Designing a nanobody against ribosomal protein bS6

The surface this nanobody covers is mostly β-sheet: a hydrophobic patch bordered by charged and aromatic side chains, with a neighbouring loop and the C-terminal tail completing the site. It belongs to the small ribosomal subunit protein bS6 from Chloroflexota. Every gain, loss or lack of effect described here, like every structure, is computed rather than measured.

Target sequence: MTINPQKRRKTMLTEYEMVTLLHPRLDEEGVEQVSQWLQERIASLGGEVTKVETWGRRKLAYPIQKHLEATYILYDFKLDGSKVAELNRAMGIHEDIVRQLVVRKQDL

Starting nanobody: DVQLQASGGGSVQAGGSLRLSCVASQNLKRFDGVGWYRQVPGSQRERVALIIFDIIRYAGSVEGRFTISRDNAKNSIYLQMNNLKPEDSAVYYCRAESGVSYWGQGTQVTVSS

This is the structural model for those sequences.
């Protein structure tokens, strides 16, 4: 049995959990489009989404950018840690993503 | 930036309770994520409990026994630990997250059987 060098990309991926808050103006189709866009973005960065959980529209515990509601989507995913900043930048300029937070599941 | 100071650890018999506190030096409310992690020697820190916005996630091994909370007015993060087991023995670290992670220095919890 030999170690395939190309498999190194997957074995070096770090596990993350993320919550995105989407603009309350989005209907179900809009939410799905943003979710799909984000999953495709993670894949394009060499990552793998392992779970997506849509919680729907919820009242916020505190206002975020003057919104009292948002649509929550939770993700579990794997990604090279060097790509997290790029993922955050892409989400930060997306008009329909109000806020997001990416947190590493395990740390040194 | 921000400094976190964890306290409340100690020694307790199995089945007992402890309450950990973590005090932030600055306005805690600016952090969308807060949590508690634990580490035994030779292992990575692992998530015990995490609040992201208003979503709370627990490690499966502590769900139903531990409760995380935050009090922004007191700049504090808490972990109520009930029905403690020897496998809960570890150094517990609080975390504040805003895109950049800040960690407390840890507090030791030792649970004897």
């Amino acid at each position: 049995m030999t170690i395939n060098p190309q498999k190194r990309r997957k074995t070096m991926l770090t596990e993350y959990e993320m919550v995105t808050l989407l603009h309350p103006r989005l209907d179900e189709e809009g939410v799905e489009q943003v979710s799909q866009w984000l999953q495709e973005r993670i894949a394009s960065l060499g990552g793998e989404v392992t779970k997506v959980e849509t919680w729907g529209r919820r009242k916020l515990a505190y206002p975020i950018q003057k919104h009292l509601e948002a649509t929550y989507i939770l993700y579990d995913f794997k990604l090279d840690g060097s790509k997290v900043a790029e993922l955050n930048r892409a989400m930060g300029i997306h008009e329909d993503i109000v806020r997001q937070l990416v947190v590493r599941k395990q740390d040194l | 930036d921000v400094q976190l100071q964890a306290s409340g650890g100690g020694s307790v018999q199995a089945g007992g309770s402890l309450r950990l506190s973590c005090v932030a030096s600055q306005n805690l409310k600016r952090f969308d994520g807060v949590g508690w992690y634990r580490q035994v020697p030779g292992s990575q820190r692992e998530r015990v409990a995490l609040i992201i916005f208003d979503i709370i996630r627990y490690a499966g091994s502590v769900e139903g026994r531990f409760t995380i909370s935050r009090d922004n007015a007191k700049n504090s993060i808490y972990l109520q630990m009930n029905n403690l087991k020897p496998e809960d023995s570890a150094v517990y670290y609080c975390r504040a997250e805003s895109g950049v992670s800040y960690w407390g220095q840890g507090t030791q919890v030792t649970v004897s059987s």

Numbering runs sequentially along each chain and follows no antibody scheme. At the start, the binder's CDR2 lays L50, I52, F53 and I55 over a patch that includes target V19, L21, W55, L74, L101 and V103. Around it, binder D32 pairs with target R99, binder D54 with target R58, and binder R57 with target E17 and D76. Framework residues meet the target's tail. Each variant is made from, and compared with, the current lead, meaning the best design so far. Substitutions are always in the binder.

1. F53L is predicted to diminish binding sharply. The phenylalanine rests against target V19, L21, R99, Q100 and L101, and with leucine the nanobody cannot be placed reliably. Leucine is also hydrophobic, so the ring's size and flat shape probably matter.

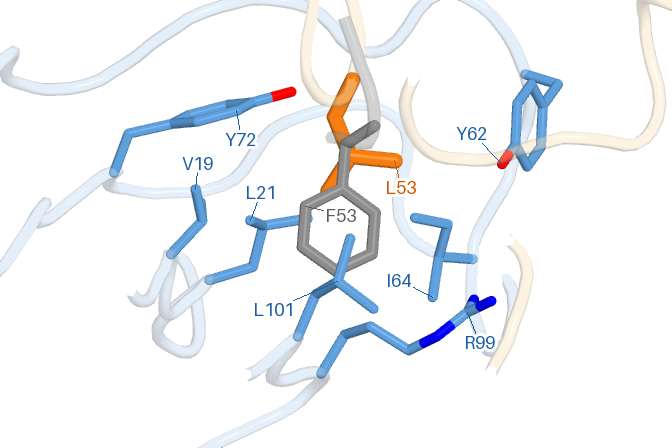
F53L beside target V19, L21, R99 and L101, with the old side chain in gray, the new one in orange and target residues in blue. Each close-up shows one of several predicted models, with close polar atoms joined by dashes; the discussion ignores those that don't recur across predictions.

2. D54W scores below the current lead. Aspartate forms a salt bridge with target R58 and a hydrogen bond with target Y72, whereas tryptophan leans on the target loop at A61 and Y62. The backbone of binder F53 picks up a hydrogen bond to target Y72, but binder Y37 loses its bond to the target R104 backbone. The new packing apparently does not repay the lost polar contacts.

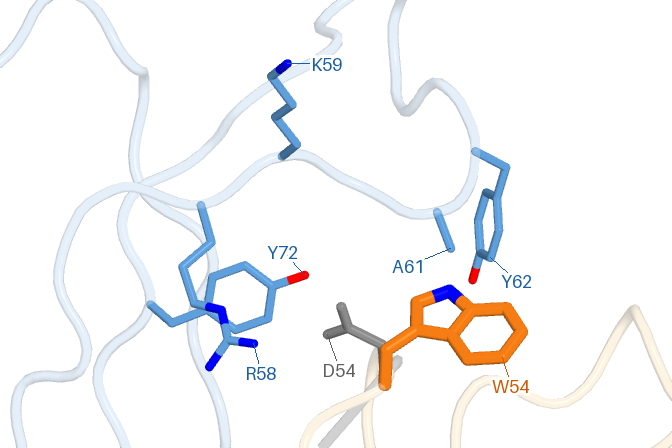
D54W with target R58, A61, Y62 and Y72.

3. The S98Y variant is predicted to bind far more weakly. This CDR3 serine only grazes target L101, and tyrosine finds no lasting partner. Despite some added packing elsewhere, binder Y37 and R45 lose their hydrogen bonds to the target backbone at R104 and D107, suggesting that the bulk disturbs the fit indirectly.

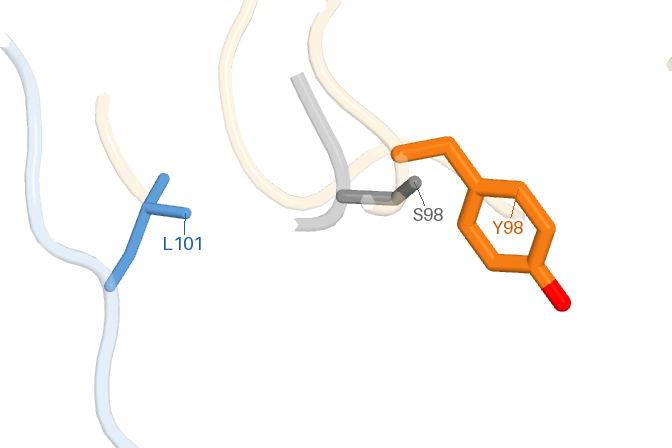
S98Y near target L101.

4. G99E is predicted to diminish binding. Glycine brushes target L101, while glutamate makes no stable contact. The salt bridge from binder R57 to target D76 disappears, as does the hydrogen bond from binder R95 to target R104. The loop may need glycine's flexibility here.

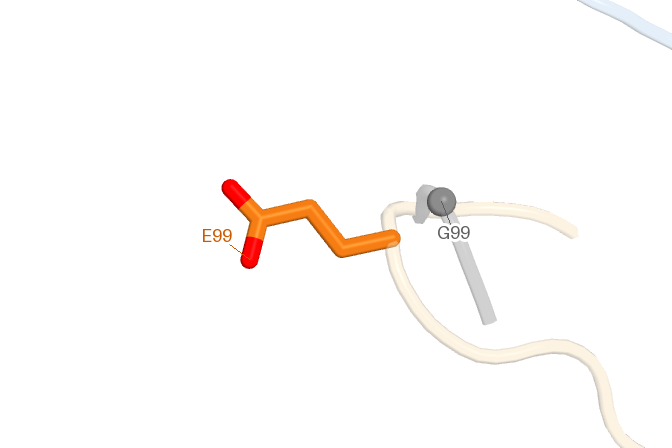
G99E, with no target residue close enough to be drawn.

5. L50G is predicted to boost binding and becomes the current lead. Leucine lies against target E17 and V103, and glycine gives up those contacts. Meanwhile, binder R95 trades its hydrogen bond to the target R104 backbone for a salt bridge with target D107. Removing a greasy side chain from beside a charged one may let the surfaces settle better, though the contacts do not establish this.

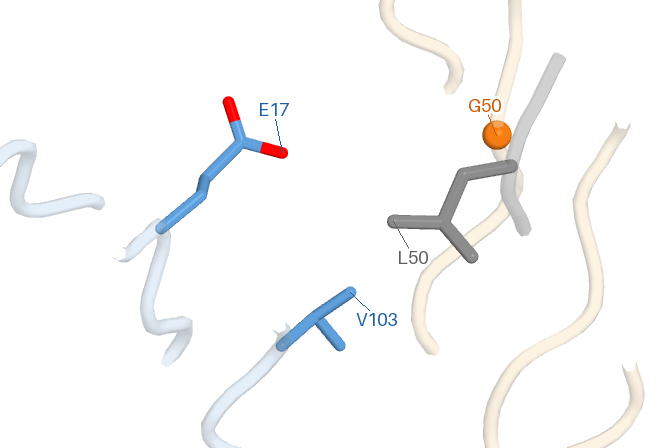
L50G with target E17 and V103.

6. G33Y scores far below the current lead. In CDR1, glycine just reaches target L101, whereas tyrosine presses on target V103. Binder Y37, Q44 and R47 lose contacts along target R104 to Q106, so the ring plausibly acts as a wedge that loosens the framework's hold.

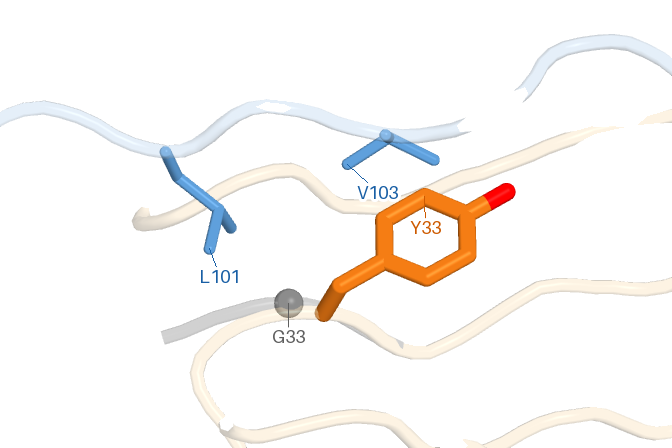
G33Y with target L101 and V103.

7. Together, F53S, R57L, R95N and E97L are predicted to diminish binding greatly, and no dependable complex emerges. The binder gives up its central ring, the arginine salt bridges to target E17, E53 and D107, and a glutamate that lies on target L101 and V103. The loss cannot be assigned to any one substitution.

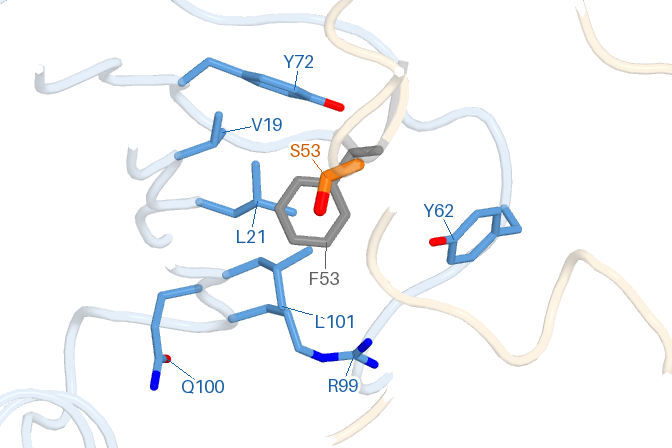
F53S laid onto the earlier design's pose, with target V19, L21, R99 and L101.

8. With R57N, the nanobody is predicted to bind much more weakly. In the current lead, this arginine bridges to target E17 and E53, despite the like charge of nearby target K51. Asparagine leaves the binding geometry uncertain, probably because it has neither the reach nor the charge to engage those acids.

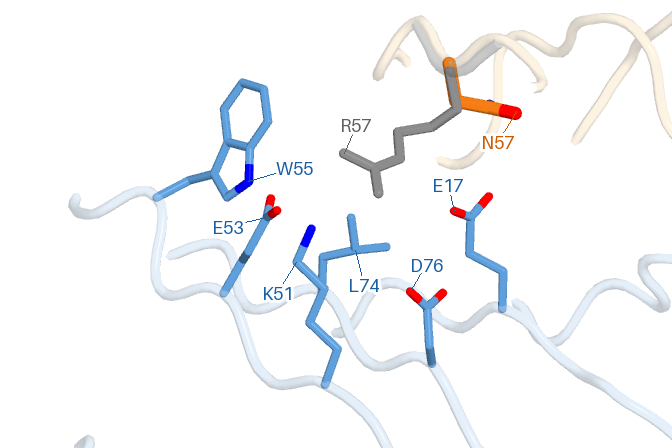
R57N laid onto the earlier design's pose, with target E17, K51, E53 and D76.

9. F53Y scores far below the current lead. Tyrosine keeps the contacts with target V19, L21, R99 and L101 and drops only Q100, which hardly explains so large a fall. One possibility is the cost of burying a hydroxyl group without a hydrogen-bond partner.

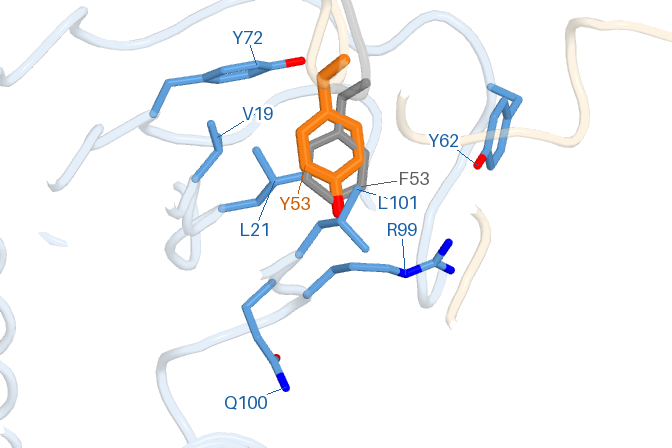
F53Y among target V19, L21, R99, Q100 and L101.

10. A variant combining G33R, I52K, D54S and E97L is predicted to bind far more weakly and has no trustworthy placement. Binder I52 had covered target V19, L101 and V103, and binder D54 had engaged target R58 and Y72. New charges over a hydrophobic patch and a lost salt bridge are both plausible causes, but they are not separated here.

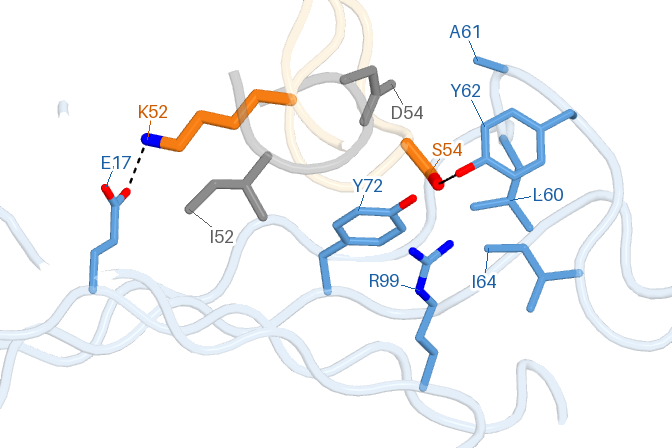
D54S and I52K with target E17, Y62, Y72 and R99.

11. D32T is predicted to diminish binding severely. Aspartate hydrogen-bonds to target Y62 and pairs with target R99, while threonine merely skims those residues and L101. A neutral hydroxyl seems a poor replacement for a carboxylate that serves both partners.

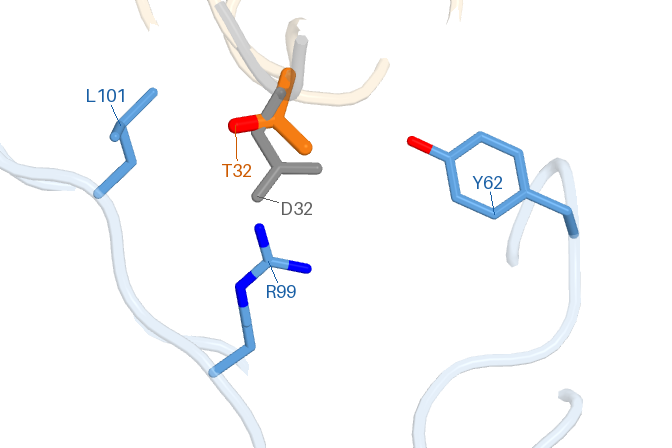
D32T with target Y62, R99 and L101.

12. The combination of G33T, I52T, F53I and D54Y scores far below the current lead, without a well-defined complex. It rewrites the CDR2 stretch that covers target V19, L21 and L101 and pairs with target R58. Earlier single substitutions at binder positions 33, 53 and 54 all fare poorly, so several changes may contribute.

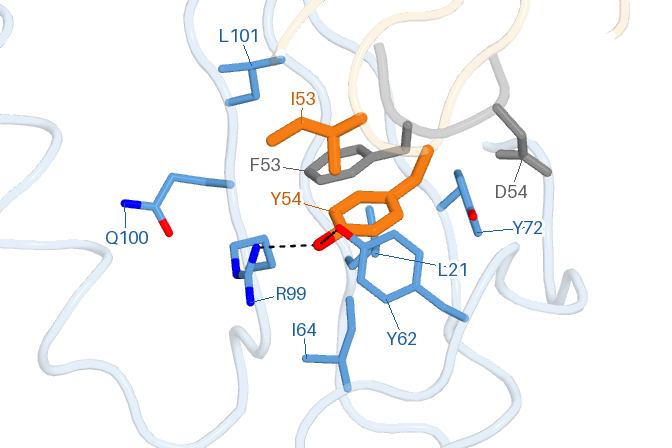
D54Y and F53I with target L21, Y62, Y72 and R99.

13. The R95H variant is predicted to bind more tightly and is carried forward. Arginine's salt bridge with target D107 gives way to a glancing contact between histidine and target V103, and binder R57 now sits near the like-charged target K105. These contacts do not explain the gain.

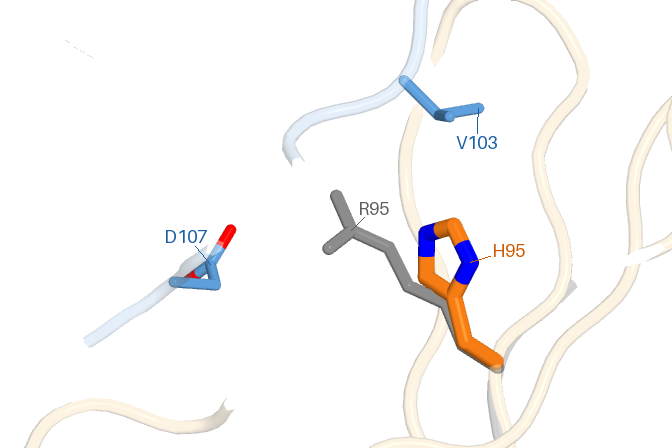
R95H with target V103 and D107.

14. R57M is predicted to diminish binding greatly. The salt bridges to target E17 and D76 vanish, and the nanobody shifts, with methionine settling on target V19, W55 and Y72. Binder Y37 moves its hydrogen bond from target R104 to E17, and binder D32 loses target Y62 and R99. Taken with R57N, this suggests that the arginine's charge helps keep the whole interface in register.

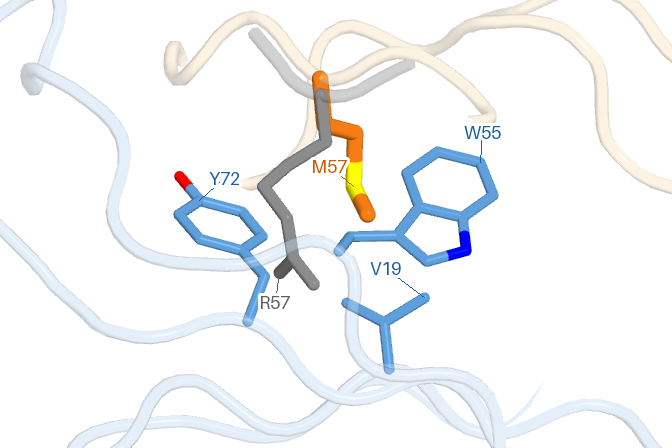
R57M with target V19, W55 and Y72, the old binder laid onto the new pose.

15. The variant with I55V, H95R, S98G and V100G scores above the current lead and replaces it. Binder V55 keeps isoleucine's contacts with target W55, Y72 and L74 and adds V19, while the restored R95 pairs again with target D107. Neither new glycine makes substantial contact, and binder E97 slips off target L101. A snugger fit or a more relaxed CDR3 could be responsible, but no substitution is isolated.

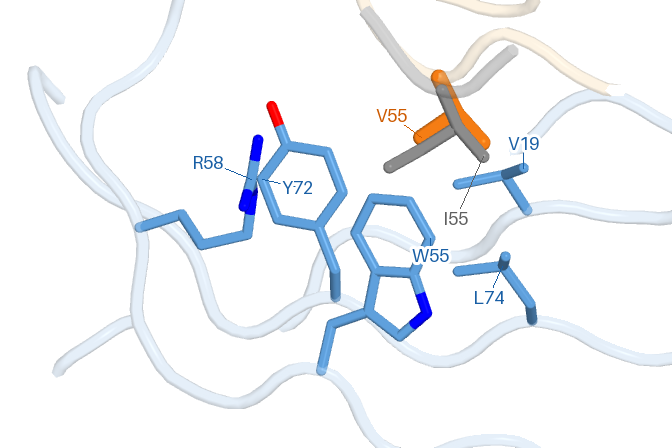
I55V with target V19, W55, Y72 and L74.

16. I52P, F53S, R95F and E97Q jointly score far below the current lead, and the nanobody's position becomes uncertain. The replaced residues had covered target V19, L21, L101 and V103 and paired with target D107. Losing the ring at binder position 53 is a likely factor, and proline may also distort CDR2.

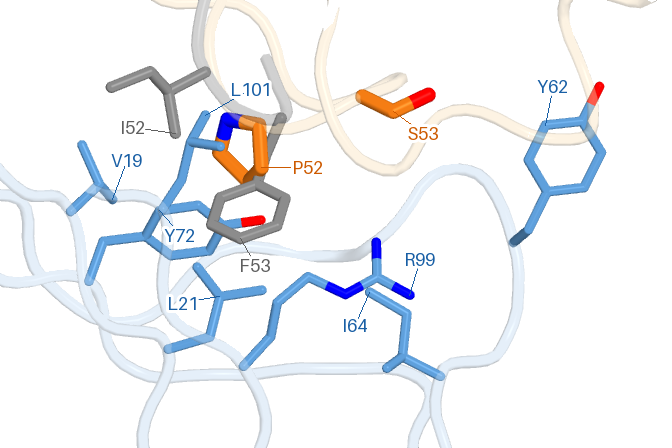
F53S and I52P with target V19, L21, R99 and L101.

17. With G33D, I52R, R95W and G98L, the nanobody is predicted to bind much more weakly, and no convincing arrangement is found. Binder G33, I52 and G98 all lay by target L101, so the variant probably crowds a hydrophobic area with charge and bulk. It also removes the arginine paired with target D107.

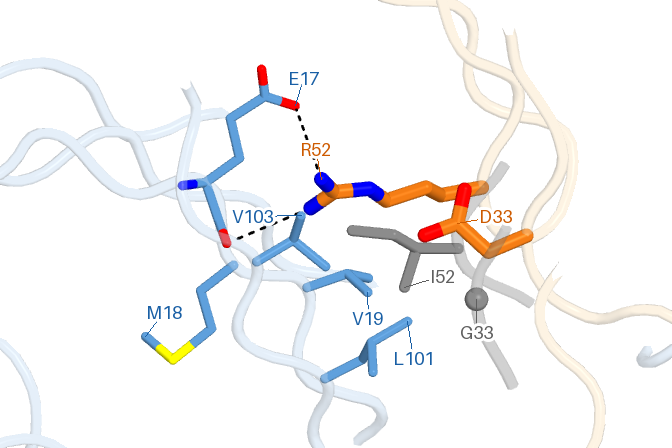
I52R and G33D with target E17, V19, L101 and V103.

18. D32N, I52L, V55T and R95L together are predicted to diminish binding steeply, again leaving no reliable complex. The binder loses the charges that pair with target R99 and D107, changes shape over target V19 and L101, and puts a hydroxyl by target W55 and L74. Similar side-chain size appears insufficient, although the individual effects are unknown.

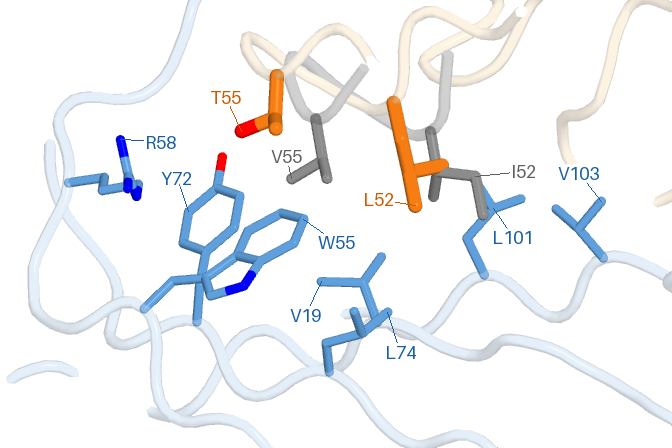
I52L and V55T with target V19, W55, L74 and L101.

The best design is variant 15, which carries L50G, I55V, S98G and V100G, with position 95 back to its original arginine. It scores far above the starting nanobody, and its interface is predicted with confidence.

Final sequence: DVQLQASGGGSVQAGGSLRLSCVASQNLKRFDGVGWYRQVPGSQRERVAGIIFDVIRYAGSVEGRFTISRDNAKNSIYLQMNNLKPEDSAVYYCRAEGGGSYWGQGTQVTVSS

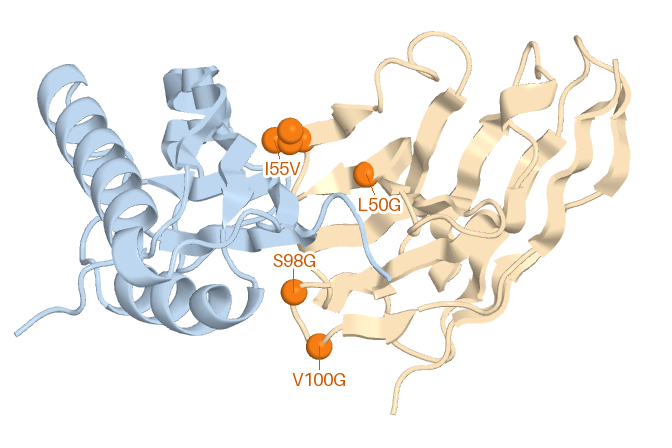
The final complex, with the target in pale blue, the binder in pale orange and side chains that differ from the start as orange spheres.

Against this target, the predictions favor a closely fitted hydrophobic CDR2 surrounded by complementary charges. At the centre, they favor binder I52 over target V19, L101 and V103, phenylalanine at 53 against target V19 and L21, and valine or isoleucine at 55 against target W55, Y72 and L74. At the rim, they favor binder D32 for target Y62 and R99, binder D54 for target R58 and Y72, and binder R57 for the acids around target E17. Binder Y37, Q44, R45, R47 and W103 hold the target's C-terminal stretch, and binder position 95 accepts arginine or histidine.

The predictions also favor small binder residues at 33, 50, 98 and 99. They argue against bulk at those positions, leucine or tyrosine at 53, and neutralizing 32, 54 or 57. Charge at 52 also looks unfavorable, though that evidence comes only from combined substitutions.